User: The target is a SPOR domain-containing protein from Nocardia.

Target sequence: MIKGVLIAESLVAGAKIEAIPLTLTGVYRVAVTDAADYQPPVWTIMYFDADDANADTLAERFADQLDAPGWYVDMHNDTTVYVVFPGKVFRYAIGDPAGRAEAVAYATGVAGVPDTQLWGEGNTPDPALT

Starting antibody Fv, with each chain numbered sequentially: VH: QVQLQESGPGLVKPSETLSLTCTVSGFSISGQYWHWVRQAPGKGLEWLGVIDTEGIIEYNTPFTSRLTISVDTSKNQFSLKLSSVTAADTAVYYCARLKGSYFEHWGQGTLVTVSS VL: EIVLTQSPDFQSVTPKEKVTITCRASQSVRRVLHWYQQKPDQSPKLLIKHAAYLMSGIPSRFSGSGSGTDFTLTINSLEAEDAATYYCQQQLGERSTFGQGTKLEIK

All structures and binding changes discussed here are computational predictions, not experimental observations.

The first step is heavy S101G in CDR-H3, where the serine's backbone hydrogen-bonds to that of target G109. What happens?

Reply: The modelled interaction gets much stronger, and this becomes the baseline. Glycine keeps the same bond, so the contacts alone don't explain the gain. Losing the side chain may let the loop fit more comfortably.

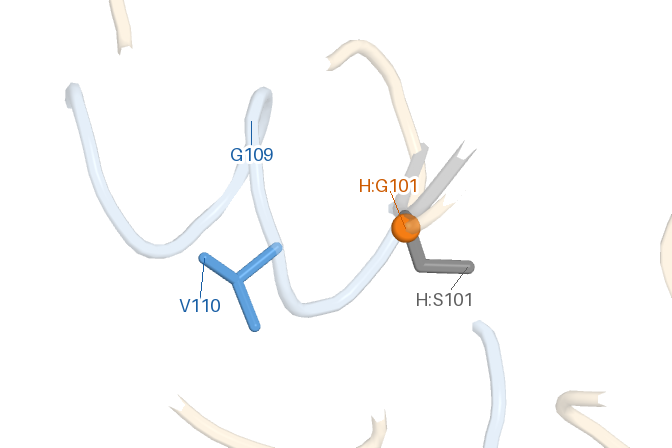
Heavy S101G beside target G109 and V110, with the old side chain gray, the new one orange and target residues blue. Each close-up shows one of several predicted models, with close polar atoms joined by dashes; the discussion ignores those that don't recur across predictions.

User: What about light V32K in CDR-L1? The valine rests against target A68 and P69.

Reply: That brings a large predicted loss, so valine stays. Lysine still touches A68 and hydrogen-bonds to the target V110 backbone, but gives up P69. A long, charged side chain probably suits this nonpolar patch poorly.

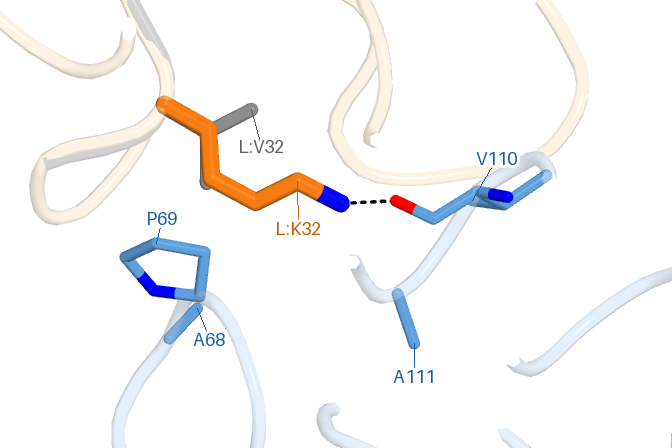
Light V32K with target A68, P69, V110 and A111.

User: Heavy G101L replaces the glycine bonded to target G109. How does it fare?

Reply: Computed binding goes down sharply, and glycine is retained. No reliable bound arrangement emerges, though a lack of room for leucine is a plausible cause.

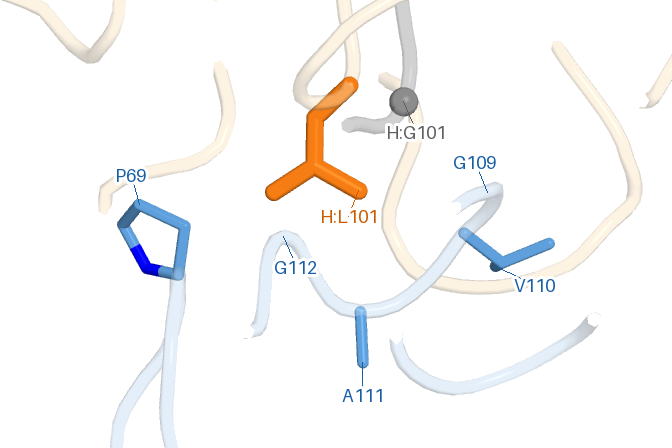
Heavy G101L near target P69 and G109 through G112.

User: Next door, heavy G100 makes backbone hydrogen bonds with target T108 and G109. What does G100A do?

Reply: Predicted binding is about the same, and the baseline keeps glycine. Both bonds persist, suggesting that a methyl group is tolerated in this design but adds nothing.

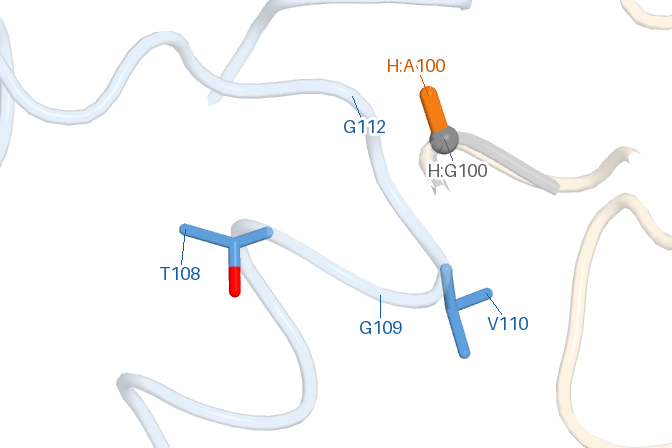
Heavy G100A with target T108, G109, V110 and G112.

User: Light E94 in CDR-L3 forms a salt bridge with target K88 and touches target Y106. And E94W?

Reply: It gives a predicted gain and joins the baseline. Tryptophan gives up the salt bridge but lies against target K88, F90 and Y106, so aromatic packing seems worth more here than the charge pair.

Other contacts shift too. Heavy Y33 reaches target G109, light R31 gains a backbone bond with target A68, and light K49 pairs with target D37. Heavy E54 and I56 leave target E102.

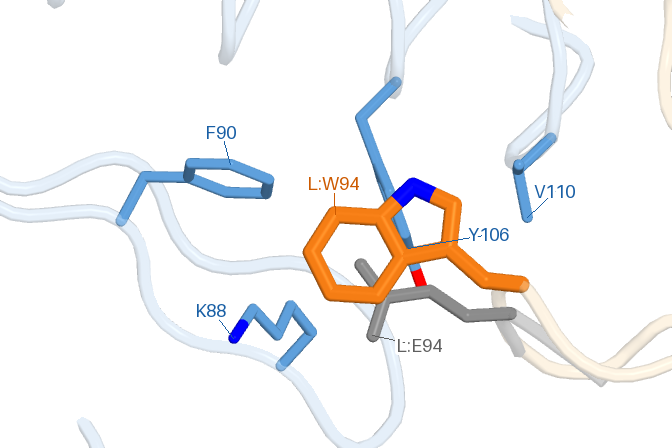
Light E94W with target K88, F90, Y106 and V110.

User: Light R30 in CDR-L1 touches target V12 and A68 and hydrogen-bonds to the target backbone at D64 and L66. What follows from R30H?

Reply: The modelled interaction gets far weaker, so arginine remains. The variant's placement is uncertain, but histidine may be too short to reach those backbone groups.

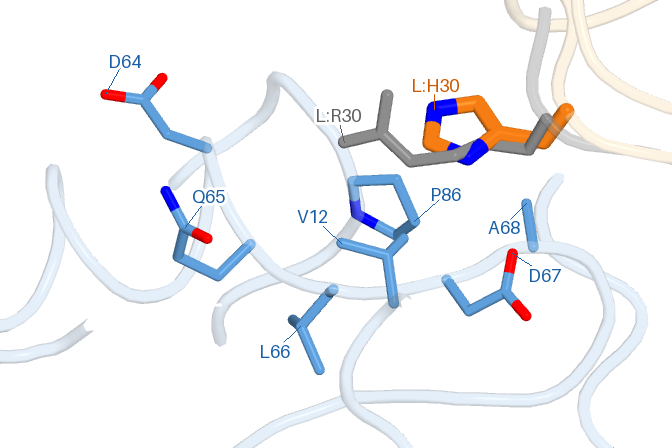
Light R30H among target V12, D64 through A68, and P86.

User: What if heavy G101, with its backbone bond to target G109, takes the substitution G101R?

Reply: The predicted loss is large, and the baseline is unchanged. As with leucine, there is no dependable bound structure. Glycine outperforms serine, leucine and arginine, which points to a need for minimal bulk or unusual backbone flexibility.

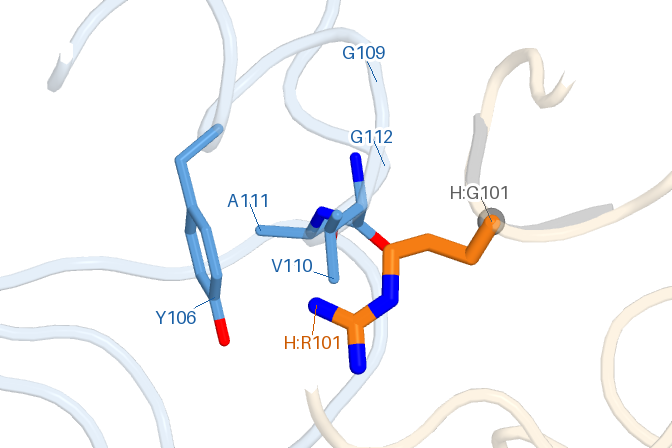
Heavy G101R laid onto the earlier design's pose, beside target Y106 and G109 through G112.

User: Light G93 in CDR-L3 only grazes target Y106 and V110. How does G93V compare?

Reply: Computed binding falls steeply, so glycine stays. The new contacts can't be assigned with confidence. A branched side chain might crowd the target or distort the loop.

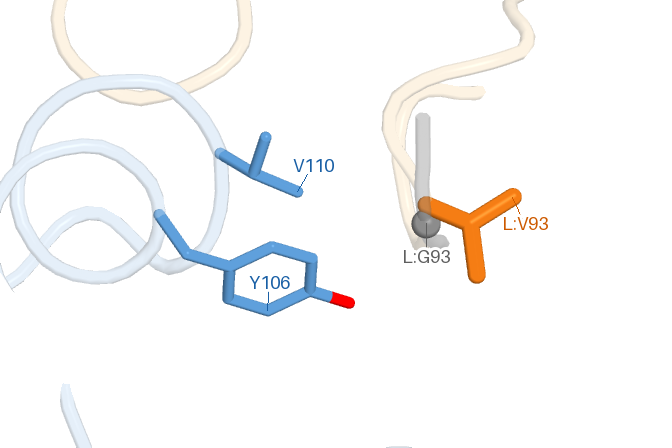
Light G93V next to target Y106 and V110.

User: Heavy G100 still bonds to target T108 and G109. What does G100A do on the current baseline?

Reply: This time the modelled interaction is much weaker, and alanine is dropped. Both bonds survive, but light R31 loses target P69 and light K49 loses its salt bridge to target D37, while light Y53 gains a bond to that aspartate's backbone.

Only light E94W separates this background from the one that tolerated alanine. Perhaps the interface now sits in a way that accommodates the methyl group less easily.

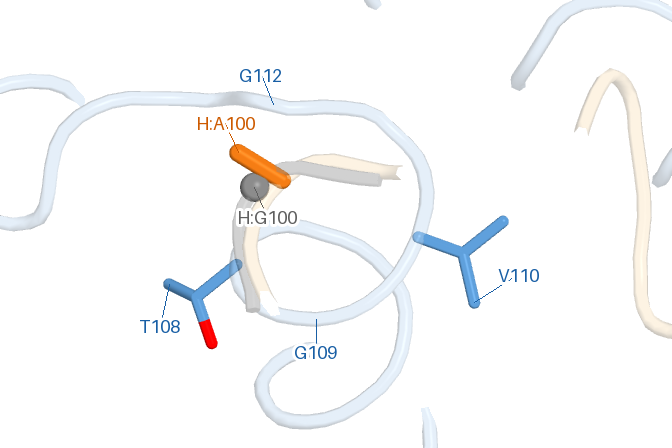
Heavy G100A with target T108, G109, V110 and G112.

User: In CDR-L2, light Y53 lies against target D37 and Y38. What is the effect of Y53L?

Reply: A large predicted loss, which leaves tyrosine in place. Leucine touches the same residues, so the list of partners doesn't account for it. A flat aromatic ring may cover this surface better.

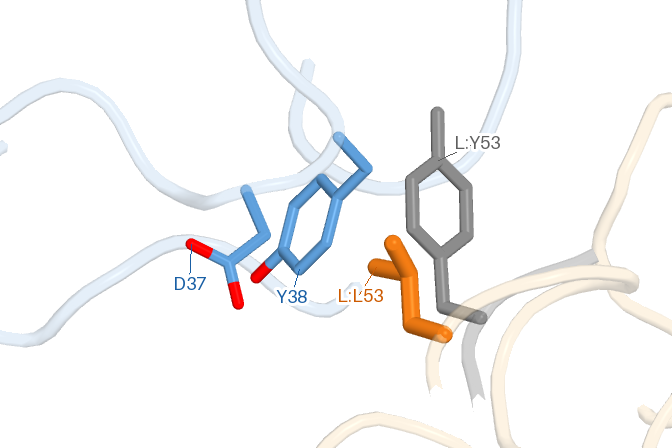
Light Y53L beside target D37 and Y38.

User: Light W94 contacts target K88, F90 and Y106. How does W94Y turn out?

Reply: Computed binding goes up, and tyrosine is carried forward. It keeps target K88 and Y106 but not F90, while light R31 gains a hydrogen bond to the target Y38 backbone. The smaller ring may preserve the useful packing while letting neighbouring loops settle.

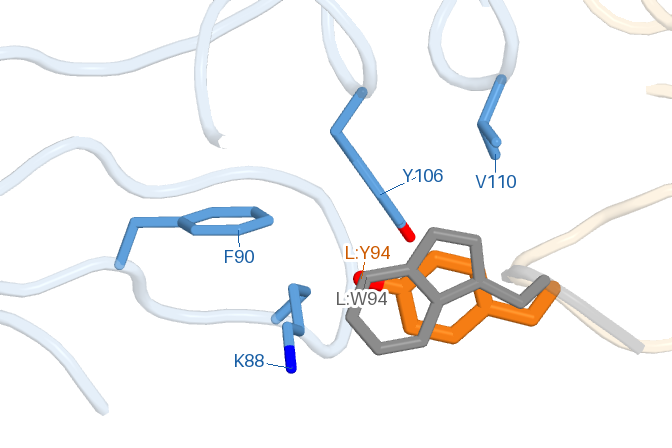
Light W94Y with target K88, F90, Y106 and V110.

User: Heavy E54 in CDR-H2 now has no consistent partner on the target. What about E54S?

Reply: The modelled interaction hardly changes, so the baseline keeps glutamate. Serine touches target E102, but that contact appears to contribute little.

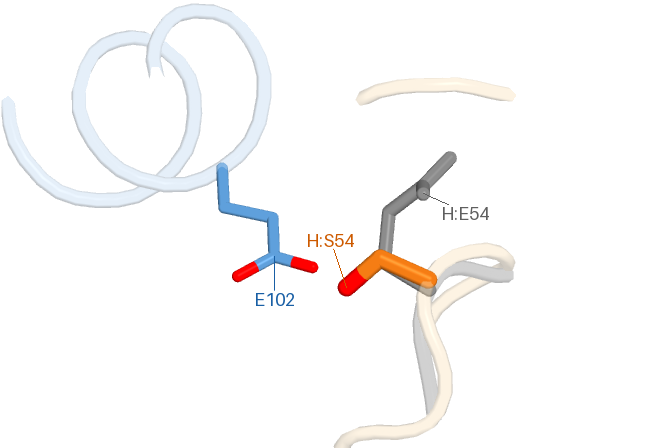
Heavy E54S near target E102.

User: Light H50 in CDR-L2 sits against target Y38 and P69. What happens with H50V?

Reply: Computed binding holds roughly level, and histidine stays. Valine meets the same residues, suggesting that this packing doesn't require histidine's ring or polarity.

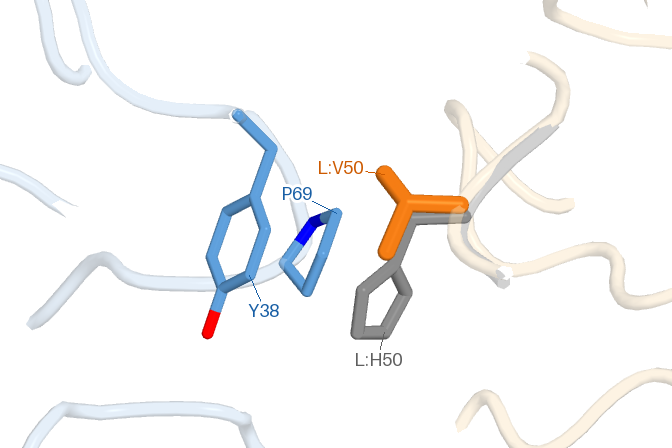
Light H50V with target Y38 and P69.

User: Light R30 now touches target V12, D67 and A68 and bonds to the target backbone at D64 and L66. And R30K?

Reply: There is no clear predicted gain or loss, so arginine is kept. Lysine retains target L66, D67 and A68 while losing V12 and D64. Given the histidine result, a long, positive hydrogen-bond donor seems to be what matters.

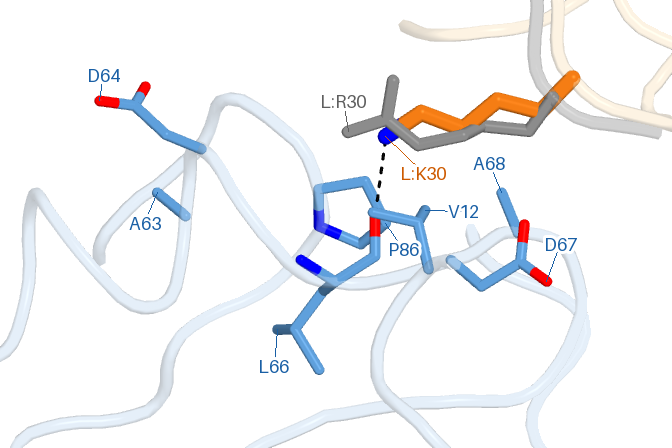
Light R30K among target V12, D64, L66, D67 and A68.

User: Light V32 still rests on target A68 and P69. What does V32W give?

Reply: The modelled interaction weakens greatly, and valine remains. Tryptophan keeps both contacts and adds target P86 and A111. Among other shifts, however, light R30 loses target V12 and D67, and light R31 trades its bond to target Y38 for one to A68. The bulky ring probably disturbs its neighbours in CDR-L1.

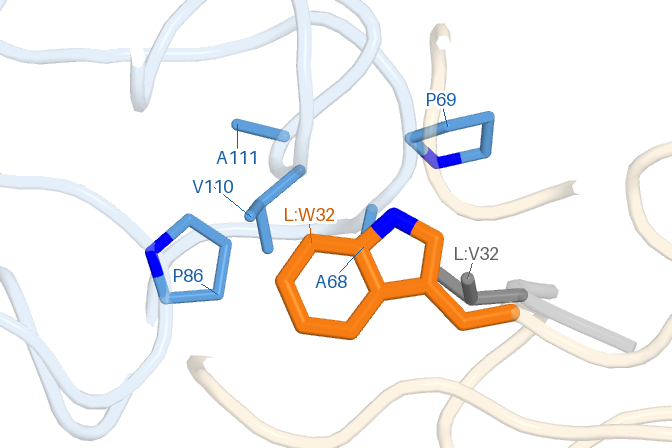
Light V32W with target A68, P69, P86, V110 and A111.

User: Which design ranks highest overall?

Reply: Heavy S101G/light E94Y, whose predicted binding is far stronger than that of the starting design.

Its sequence: VH: QVQLQESGPGLVKPSETLSLTCTVSGFSISGQYWHWVRQAPGKGLEWLGVIDTEGIIEYNTPFTSRLTISVDTSKNQFSLKLSSVTAADTAVYYCARLKGGYFEHWGQGTLVTVSS VL: EIVLTQSPDFQSVTPKEKVTITCRASQSVRRVLHWYQQKPDQSPKLLIKHAAYLMSGIPSRFSGSGSGTDFTLTINSLEAEDAATYYCQQQLGYRSTFGQGTKLEIK

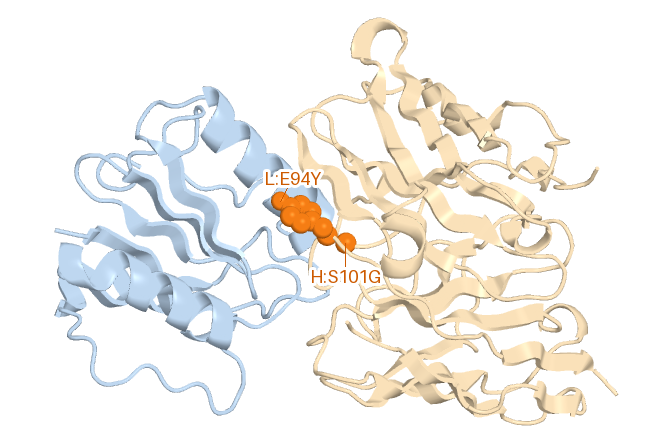
The whole final complex, with the target pale blue, the binder pale orange and the substitutions heavy S101G/light E94Y as orange spheres.

User: What does this target want from a binder?

Reply: The predictions favor glycines at heavy 100 and 101, bonding backbone to backbone with the target helix at T108 and G109. Heavy Y33 and L98 pack alongside, though neither is varied here. At light 94 they favor an aromatic ring against target K88 and Y106, with tyrosine ahead of tryptophan.

Along the target's D64 to P69 stretch, they favor a long, positive side chain at light 30 and compact, nonpolar valine at light 32, with light R31 forming a salt bridge to target D67. Around target D37 and Y38, tyrosine is preferred to leucine at light 53, and light K49 supplies another salt bridge. Light 50 tolerates valine, and heavy 54 tolerates serine.

They disfavor adding side chains at heavy 101 or light 93, and alanine at heavy 100 is neutral at best. Histidine at light 30 and lysine or tryptophan at light 32 also bring large predicted losses, the last despite reaching more of the target.